# Fitting a nanobody to an acidic helix and a strand edge

A binder at this site has to satisfy two kinds of chemistry at once. One part of the surface is a helix that mixes acidic side chains with small nonpolar patches. Beside it runs a β-strand with exposed backbone groups. Covering either part strips away water, so buried polar atoms need new hydrogen-bonding partners.

The target is a Dabb family protein from Streptomyces, possibly just one domain of it. Every structure and binding effect described here is computed, and none has been measured.

Target sequence: MIIHTLVFSFSDAMSDAERNQFFVEMDDVILGSGLAEKIDHKPHLRLPDDDYAPVFVSSAIAEISCKDLPTLQKLTGYPELGKFRDKWQAKYPYKVIWVNHEKLTV

Starting nanobody: QVQLQESGGGLVQAGGSLRLSCAASGTTLKIYTMGWYRQAPGKEREFVAAIIYDGSPDYADSVKGRFTISRDNAKNTVYLQMNSLKPEDTAVYYCAVIIRDDEENTSYLYWGQGTQVTVSS

Numbering is sequential along each chain and follows no antibody scheme. In the starting model, the binder's CDR1 and CDR2 loops face the helix around target D28, while CDR3 pairs with the strand from target E37 to K42. Each mutant is built on the best design so far, called the working design, and compared with it.

## I98F

Binder I98, in CDR3, packs against target L31 on the helix. I98F is expected to weaken the complex and is set aside. The mutant has no reliable pose from which to read contacts. Both side chains are nonpolar, so the likely difficulty is the size and shape of the ring.

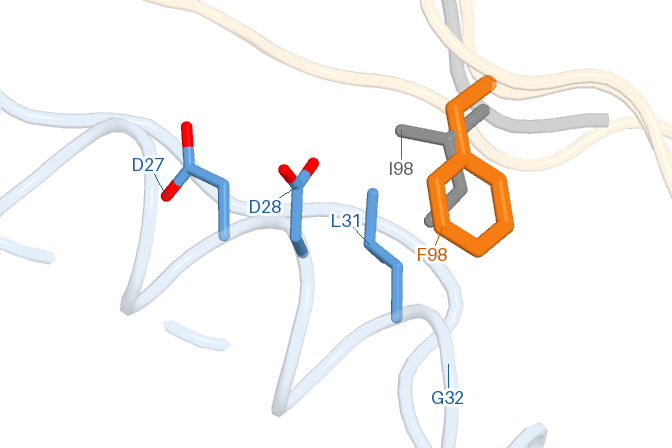
I98F beside target D27, D28, L31 and G32, with the old side chain in gray, the new one in orange and target residues in blue. These views use one predicted model apiece and draw its polar contacts as dashes; only those that persist from model to model count as bonds in the text.

## Y32F, S107L and Y108F

Binder Y32, in CDR1, grazes target V24. In CDR3, S107 hydrogen-bonds to target D27 and pairs its backbone with target I39, while Y108 packs on target K38. With these substitutions, the target is predicted to find a far looser partner, and the binding geometry becomes uncertain. Each change removes a hydroxyl. Losing the one that bonds to D27 is a plausible cause, though the effects cannot be separated.

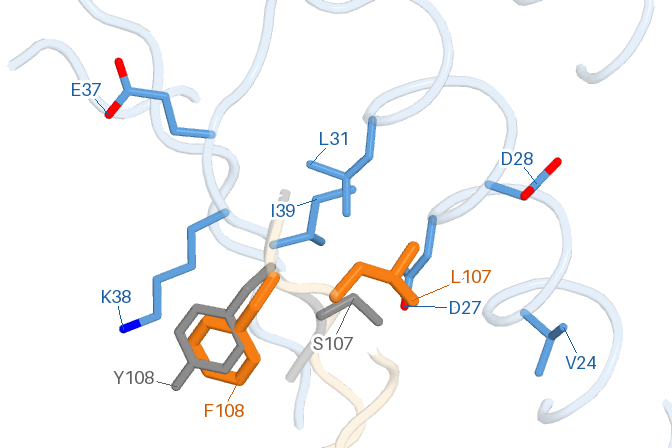
S107L and Y108F, laid onto the earlier pose, near target D27, L31, K38 and I39.

## E104Y and S107T

Binder E104, in CDR3, hydrogen-bonds through its backbone to target K42, and S107 links target D27 and I39. The pair of substitutions makes the nanobody bind far worse in the prediction, with no trustworthy pose. Threonine keeps the hydroxyl, but its extra methyl may crowd the junction of helix and strand. Replacing an acid near K42 could also contribute.

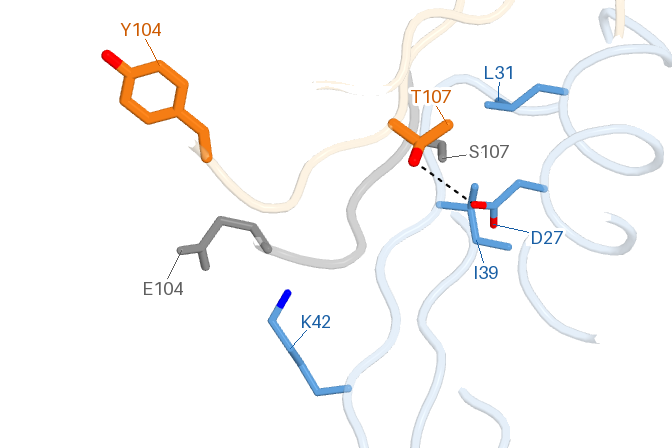
S107T and E104Y with target D27, L31, I39 and K42.

## N105H and L109Y

Binder N105 packs on target H41 and pairs backbones with it. Further along CDR3, L109 pairs with target E37 and packs on target L31, G34 and E37. These substitutions are expected to weaken the complex greatly, and the model cannot place the mutant with confidence. Larger rings at both ends of the paired segment may disturb its alignment.

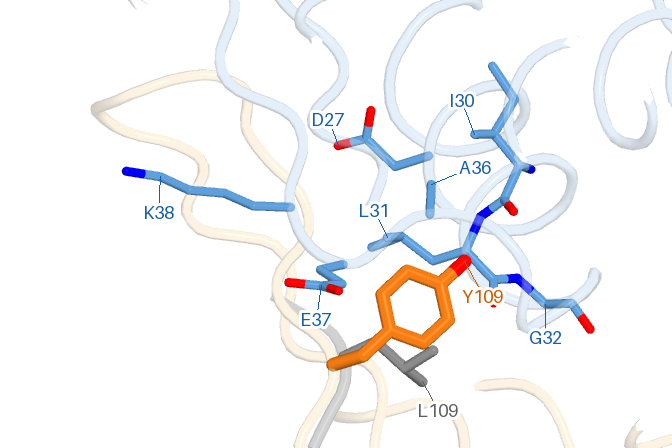
L109Y, laid onto the earlier pose, near target L31, G32, A36 and E37.

## Y53H, N105S and T106K

Binder Y53, in CDR2, covers target V24, E25 and D28 and hydrogen-bonds to E25. N105 meets target H41, and T106 packs on target K38 and D40, hydrogen-bonding to D40. The target should find this mutant a much looser partner, by the calculation, and no dependable pose emerges. Lysine may be a poor neighbor for K38 and histidine may cover less helix, but neither idea is tested alone.

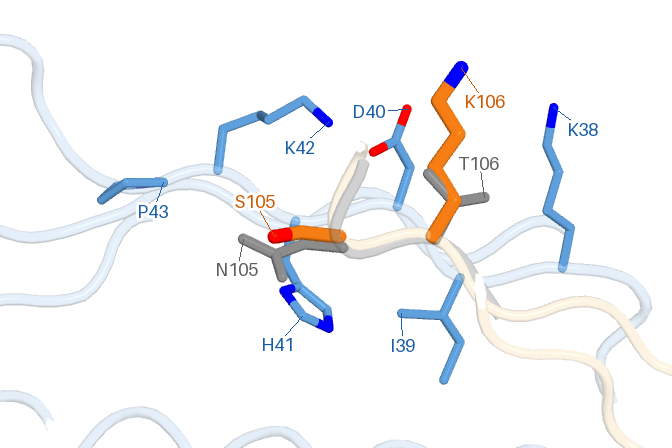
N105S and T106K along target K38 to P43.

## I52S

Binder I52, in CDR2, only brushes target D28. I52S leaves predicted binding about the same, so the working design stays. Serine makes no steady contact, and neighboring Y53 loses its contacts with target V24 and E25. Those contacts appear dispensable in this design.

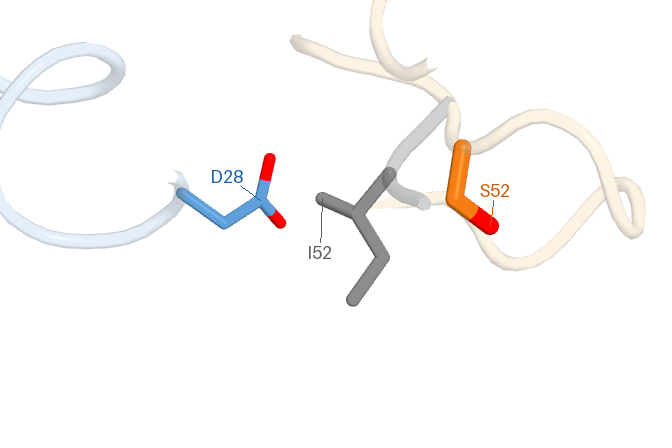
I52S beside target D28.

## T106S

Binder T106 hydrogen-bonds to target D40 and packs on D40 and K38. T106S is expected to weaken the complex, and its pose is uncertain. Serine keeps the hydroxyl, so this single substitution points to the missing methyl. That group probably adds packing, and threonine's branched shape favors an extended backbone.

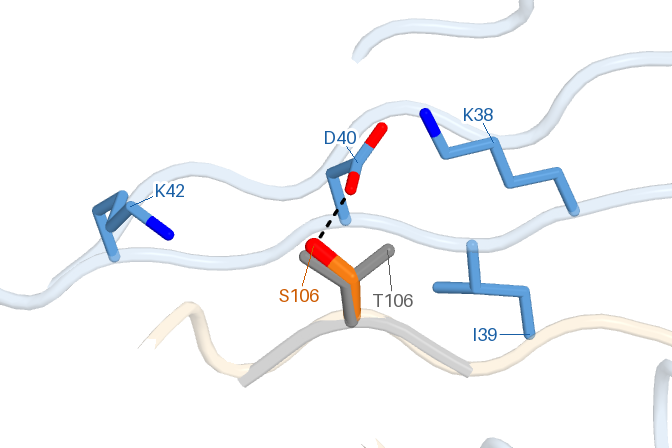
T106S with target K38, I39, D40 and K42.

## D58N

Binder D58, in CDR2, has no steady contact with the target. With D58N, the target is predicted to find a far tighter partner, and this becomes the working design. N58 makes no steady contact either, although binder I52 now packs on target D28. The contacts hardly explain so large a gain. Removing a negative charge may ease the approach to an acidic helix.

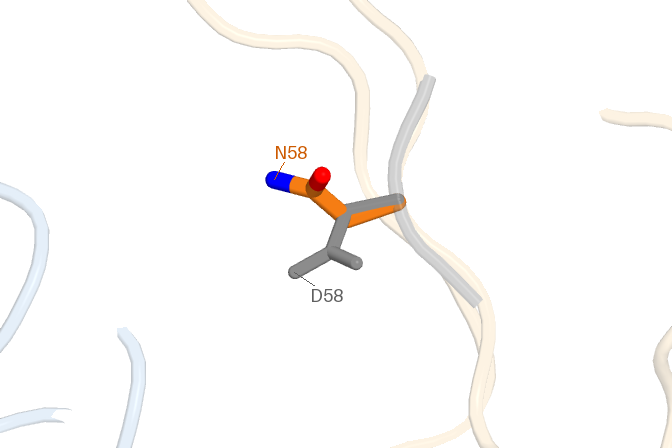
D58N, with no target residue close enough to be drawn.

## Y108K

Binder Y108 lies against target K38. Y108K makes modelled binding far worse and is not kept. With no reliable pose, the cause is unclear. Trading a ring for a flexible, charged chain beside another lysine may be costly in this design, though one background cannot establish a general rule.

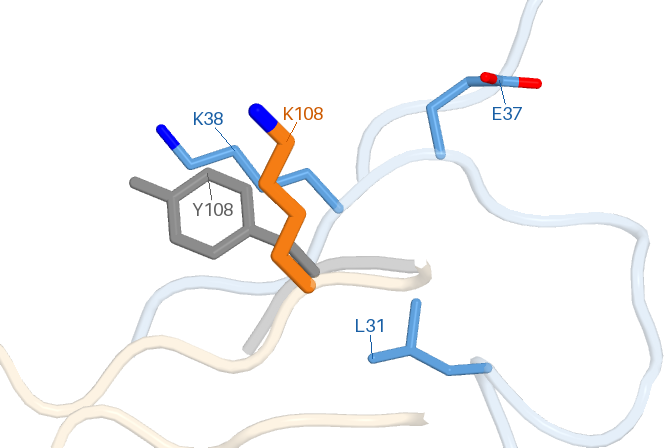
Y108K with target L31, E37 and K38.

## Y32R, Y53W and L109R

Binder Y32 grazes target V24, Y53 packs on V24, and L109 rests on target L31, G34 and E37. Together, the substitutions are expected to weaken the complex severely.

R32 forms a salt bridge with target D28. R109 keeps the backbone bond to E37 and the G34 packing, and hydrogen-bonds to the backbone of L31. However, W53 has no steady contact, binder T33 and I52 lose target D28, and binder Y37 stops packing on target G32. The new polar bonds apparently fail to repay the lost fit.

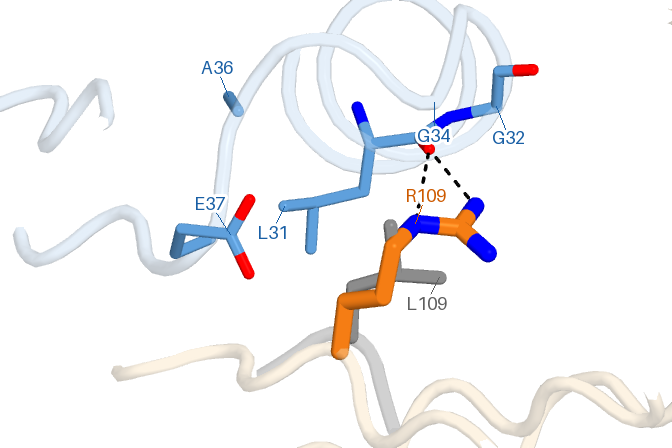
L109R with target L31, G32, G34, A36 and E37.

## Y32P, E103Q and N105G

Binder Y32 just reaches target V24, E103 in CDR3 has no steady contact, and N105 packs and pairs with target H41. The target is predicted to find this mutant a tighter partner, so all three substitutions enter the working design.

Neither P32 nor Q103 touches the target steadily. G105 loses the packing but keeps the backbone bond to H41. Proline may stiffen CDR1, glutamine removes another negative charge, and glycine may ease a turn, but none can be credited individually.

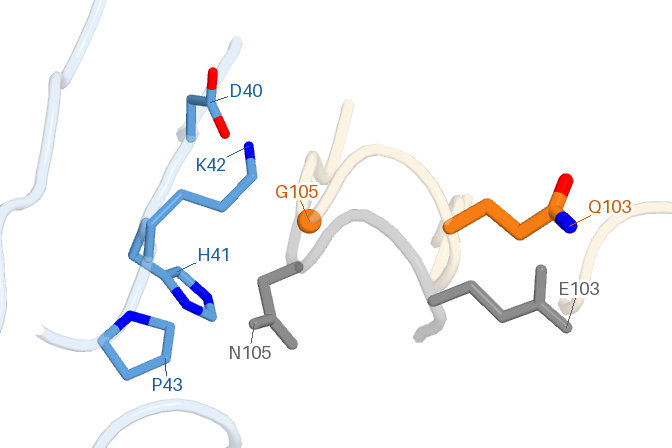
N105G and E103Q near target D40, H41, K42 and P43.

## I52G, D54N and G105N

Binder I52 packs on target D28, D54 in CDR2 has no steady contact, and G105 pairs with target H41. These substitutions make computed binding far worse and leave the pose unresolved. Glycine at 52 removes packing and may loosen CDR2. Asparagine at 105 was tolerated in earlier designs, and the share belonging to D54N is unknown.

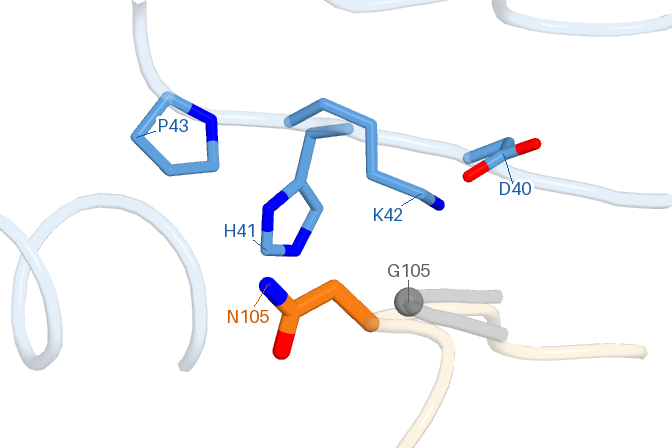
G105N near target D40, H41, K42 and P43.

## T33D, G105V and L109Q

Binder T33, in CDR1, hydrogen-bonds to target D28. G105 pairs with target H41, and L109 covers target L31, G34 and E37. The combination is expected to weaken the complex sharply, with no credible pose. Aspartate facing D28 suggests charge repulsion. Valine also restricts the backbone and glutamine makes a nonpolar contact polar, so there may be several causes.

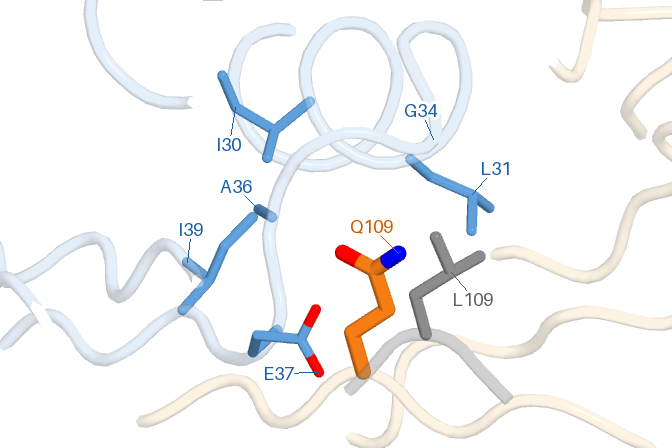
L109Q with target I30, L31, G34 and E37.

## I52F and S107F

Binder I52 rests on target D28, while S107 bonds to target D27 and I39. With both phenylalanines, the target is predicted to find a far looser partner, whose position is uncertain. Every mutant that replaces S107 has fared much worse, suggesting a need for a small hydrogen-bond donor, although each carries other changes too.

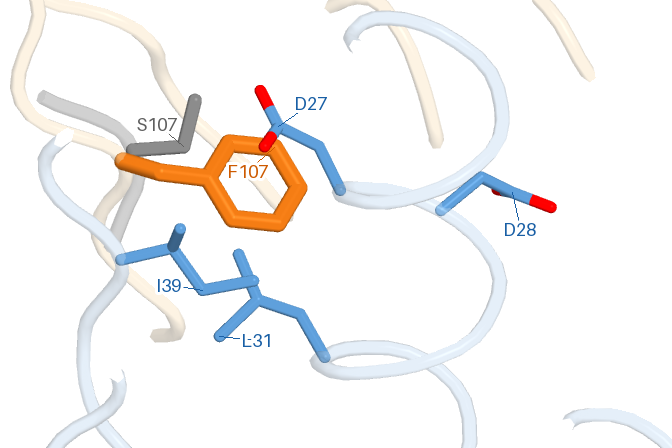
S107F, laid onto the earlier pose, with target D27, D28, L31 and I39.

## Y53Q and T106S

Binder Y53 packs on target V24, E25 and D28, and T106 packs on target K38 and hydrogen-bonds to D40. This pair makes predicted binding far worse, and the model settles on no clear pose. T106S was unfavorable alone in an earlier design. Losing the ring over the helix may add to the cost.

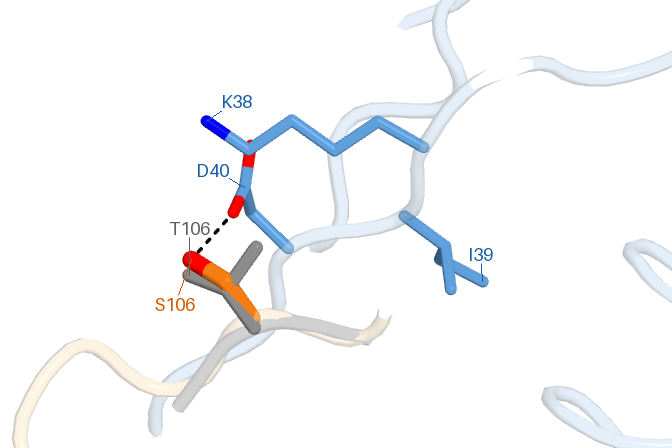
T106S with target K38, I39 and D40.

## T33E, Y53D and Y108L

Binder T33 hydrogen-bonds to target D28, Y53 covers target V24, E25 and D28, and Y108 packs on target K38. The substitutions are expected to weaken the complex greatly, leaving no reliable geometry. Two new carboxylates facing the acidic helix offer the simplest explanation, while the effect of Y108L remains unknown.

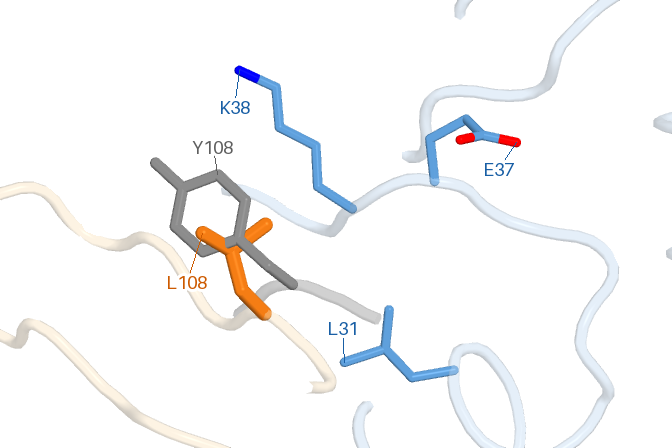
Y108L with target L31, E37 and K38.

## D54N and Y108K

Binder D54 has no steady contact, and Y108 packs on target K38. With this pair, the target is predicted to find a tighter partner, and the mutant becomes the working design.

N54 hydrogen-bonds to target E80, an acid that aspartate would tend to repel. K108 still packs on K38, probably through its hydrocarbon stem. Binder I31 gains packing on target D27 and D28, and T33 adds a backbone bond to D28. Lost are the bond from binder Y37 to target G32, the salt bridge from binder E44 to target K74, and Y53's packing on V24.

Both substitutions appeared earlier in much poorer mutants, Y108K by itself. Their effects evidently depend on the surrounding sequence, perhaps because the binder now sits differently.

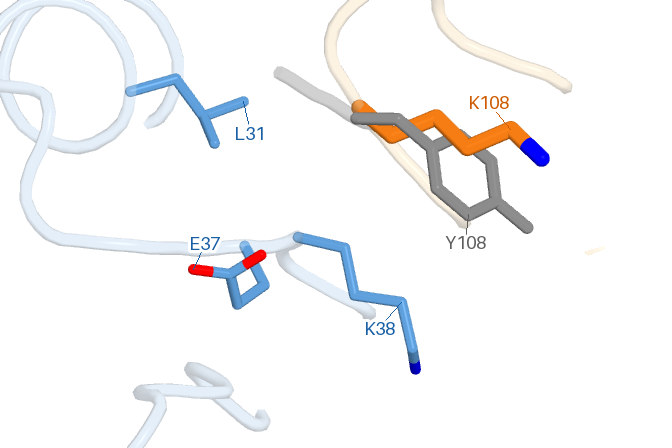
Y108K with target L31, E37 and K38.

## The resulting design

The best design overall carries Y32P, D54N, D58N, E103Q, N105G and Y108K. It is predicted to bind far better than the starting nanobody, with a confidently modelled interface.

Final sequence: QVQLQESGGGLVQAGGSLRLSCAASGTTLKIPTMGWYRQAPGKEREFVAAIIYNGSPNYADSVKGRFTISRDNAKNTVYLQMNSLKPEDTAVYYCAVIIRDDQEGTSKLYWGQGTQVTVSS

In this model, binder P32 packs on target D28, N58 hydrogen-bonds to the backbone of target S33, and Q103 bonds through its backbone to target K42. None of these contacts was steady when the substitution was first made.

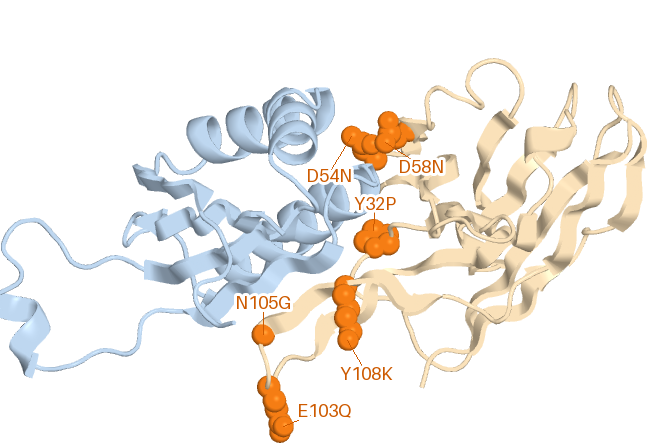
The final complex, with the target in pale blue, the binder in pale orange and the side chains that differ from the start as orange spheres.

## What this target wants from a binder

Along the target strand, the predictions favor a CDR3 that pairs backbones with I39 and H41. Binder 107 suits a small serine that bonds to target D27, and 106 suits threonine, whose hydroxyl reaches target D40. Glycine serves at 105. Position 108 packs on target K38 with tyrosine or, in the right background, lysine.

On the helix, they favor isoleucine at binder 98 against target L31, with threonine at 33 and tyrosine at 53 around target D28. Neutral amides suit 54, which bonds to target E80, and 58. Leucine is the safest choice at 109, since every mutant replacing it fares much worse, although it is not among the final contacts.

The predictions disfavor acids facing the helix, a ring at 98, serine at 106 and added bulk at 107. Only the lessons at 58, 98 and 106 and the caution about lysine at 108 rest on single substitutions with a clear effect, so the others are more tentative.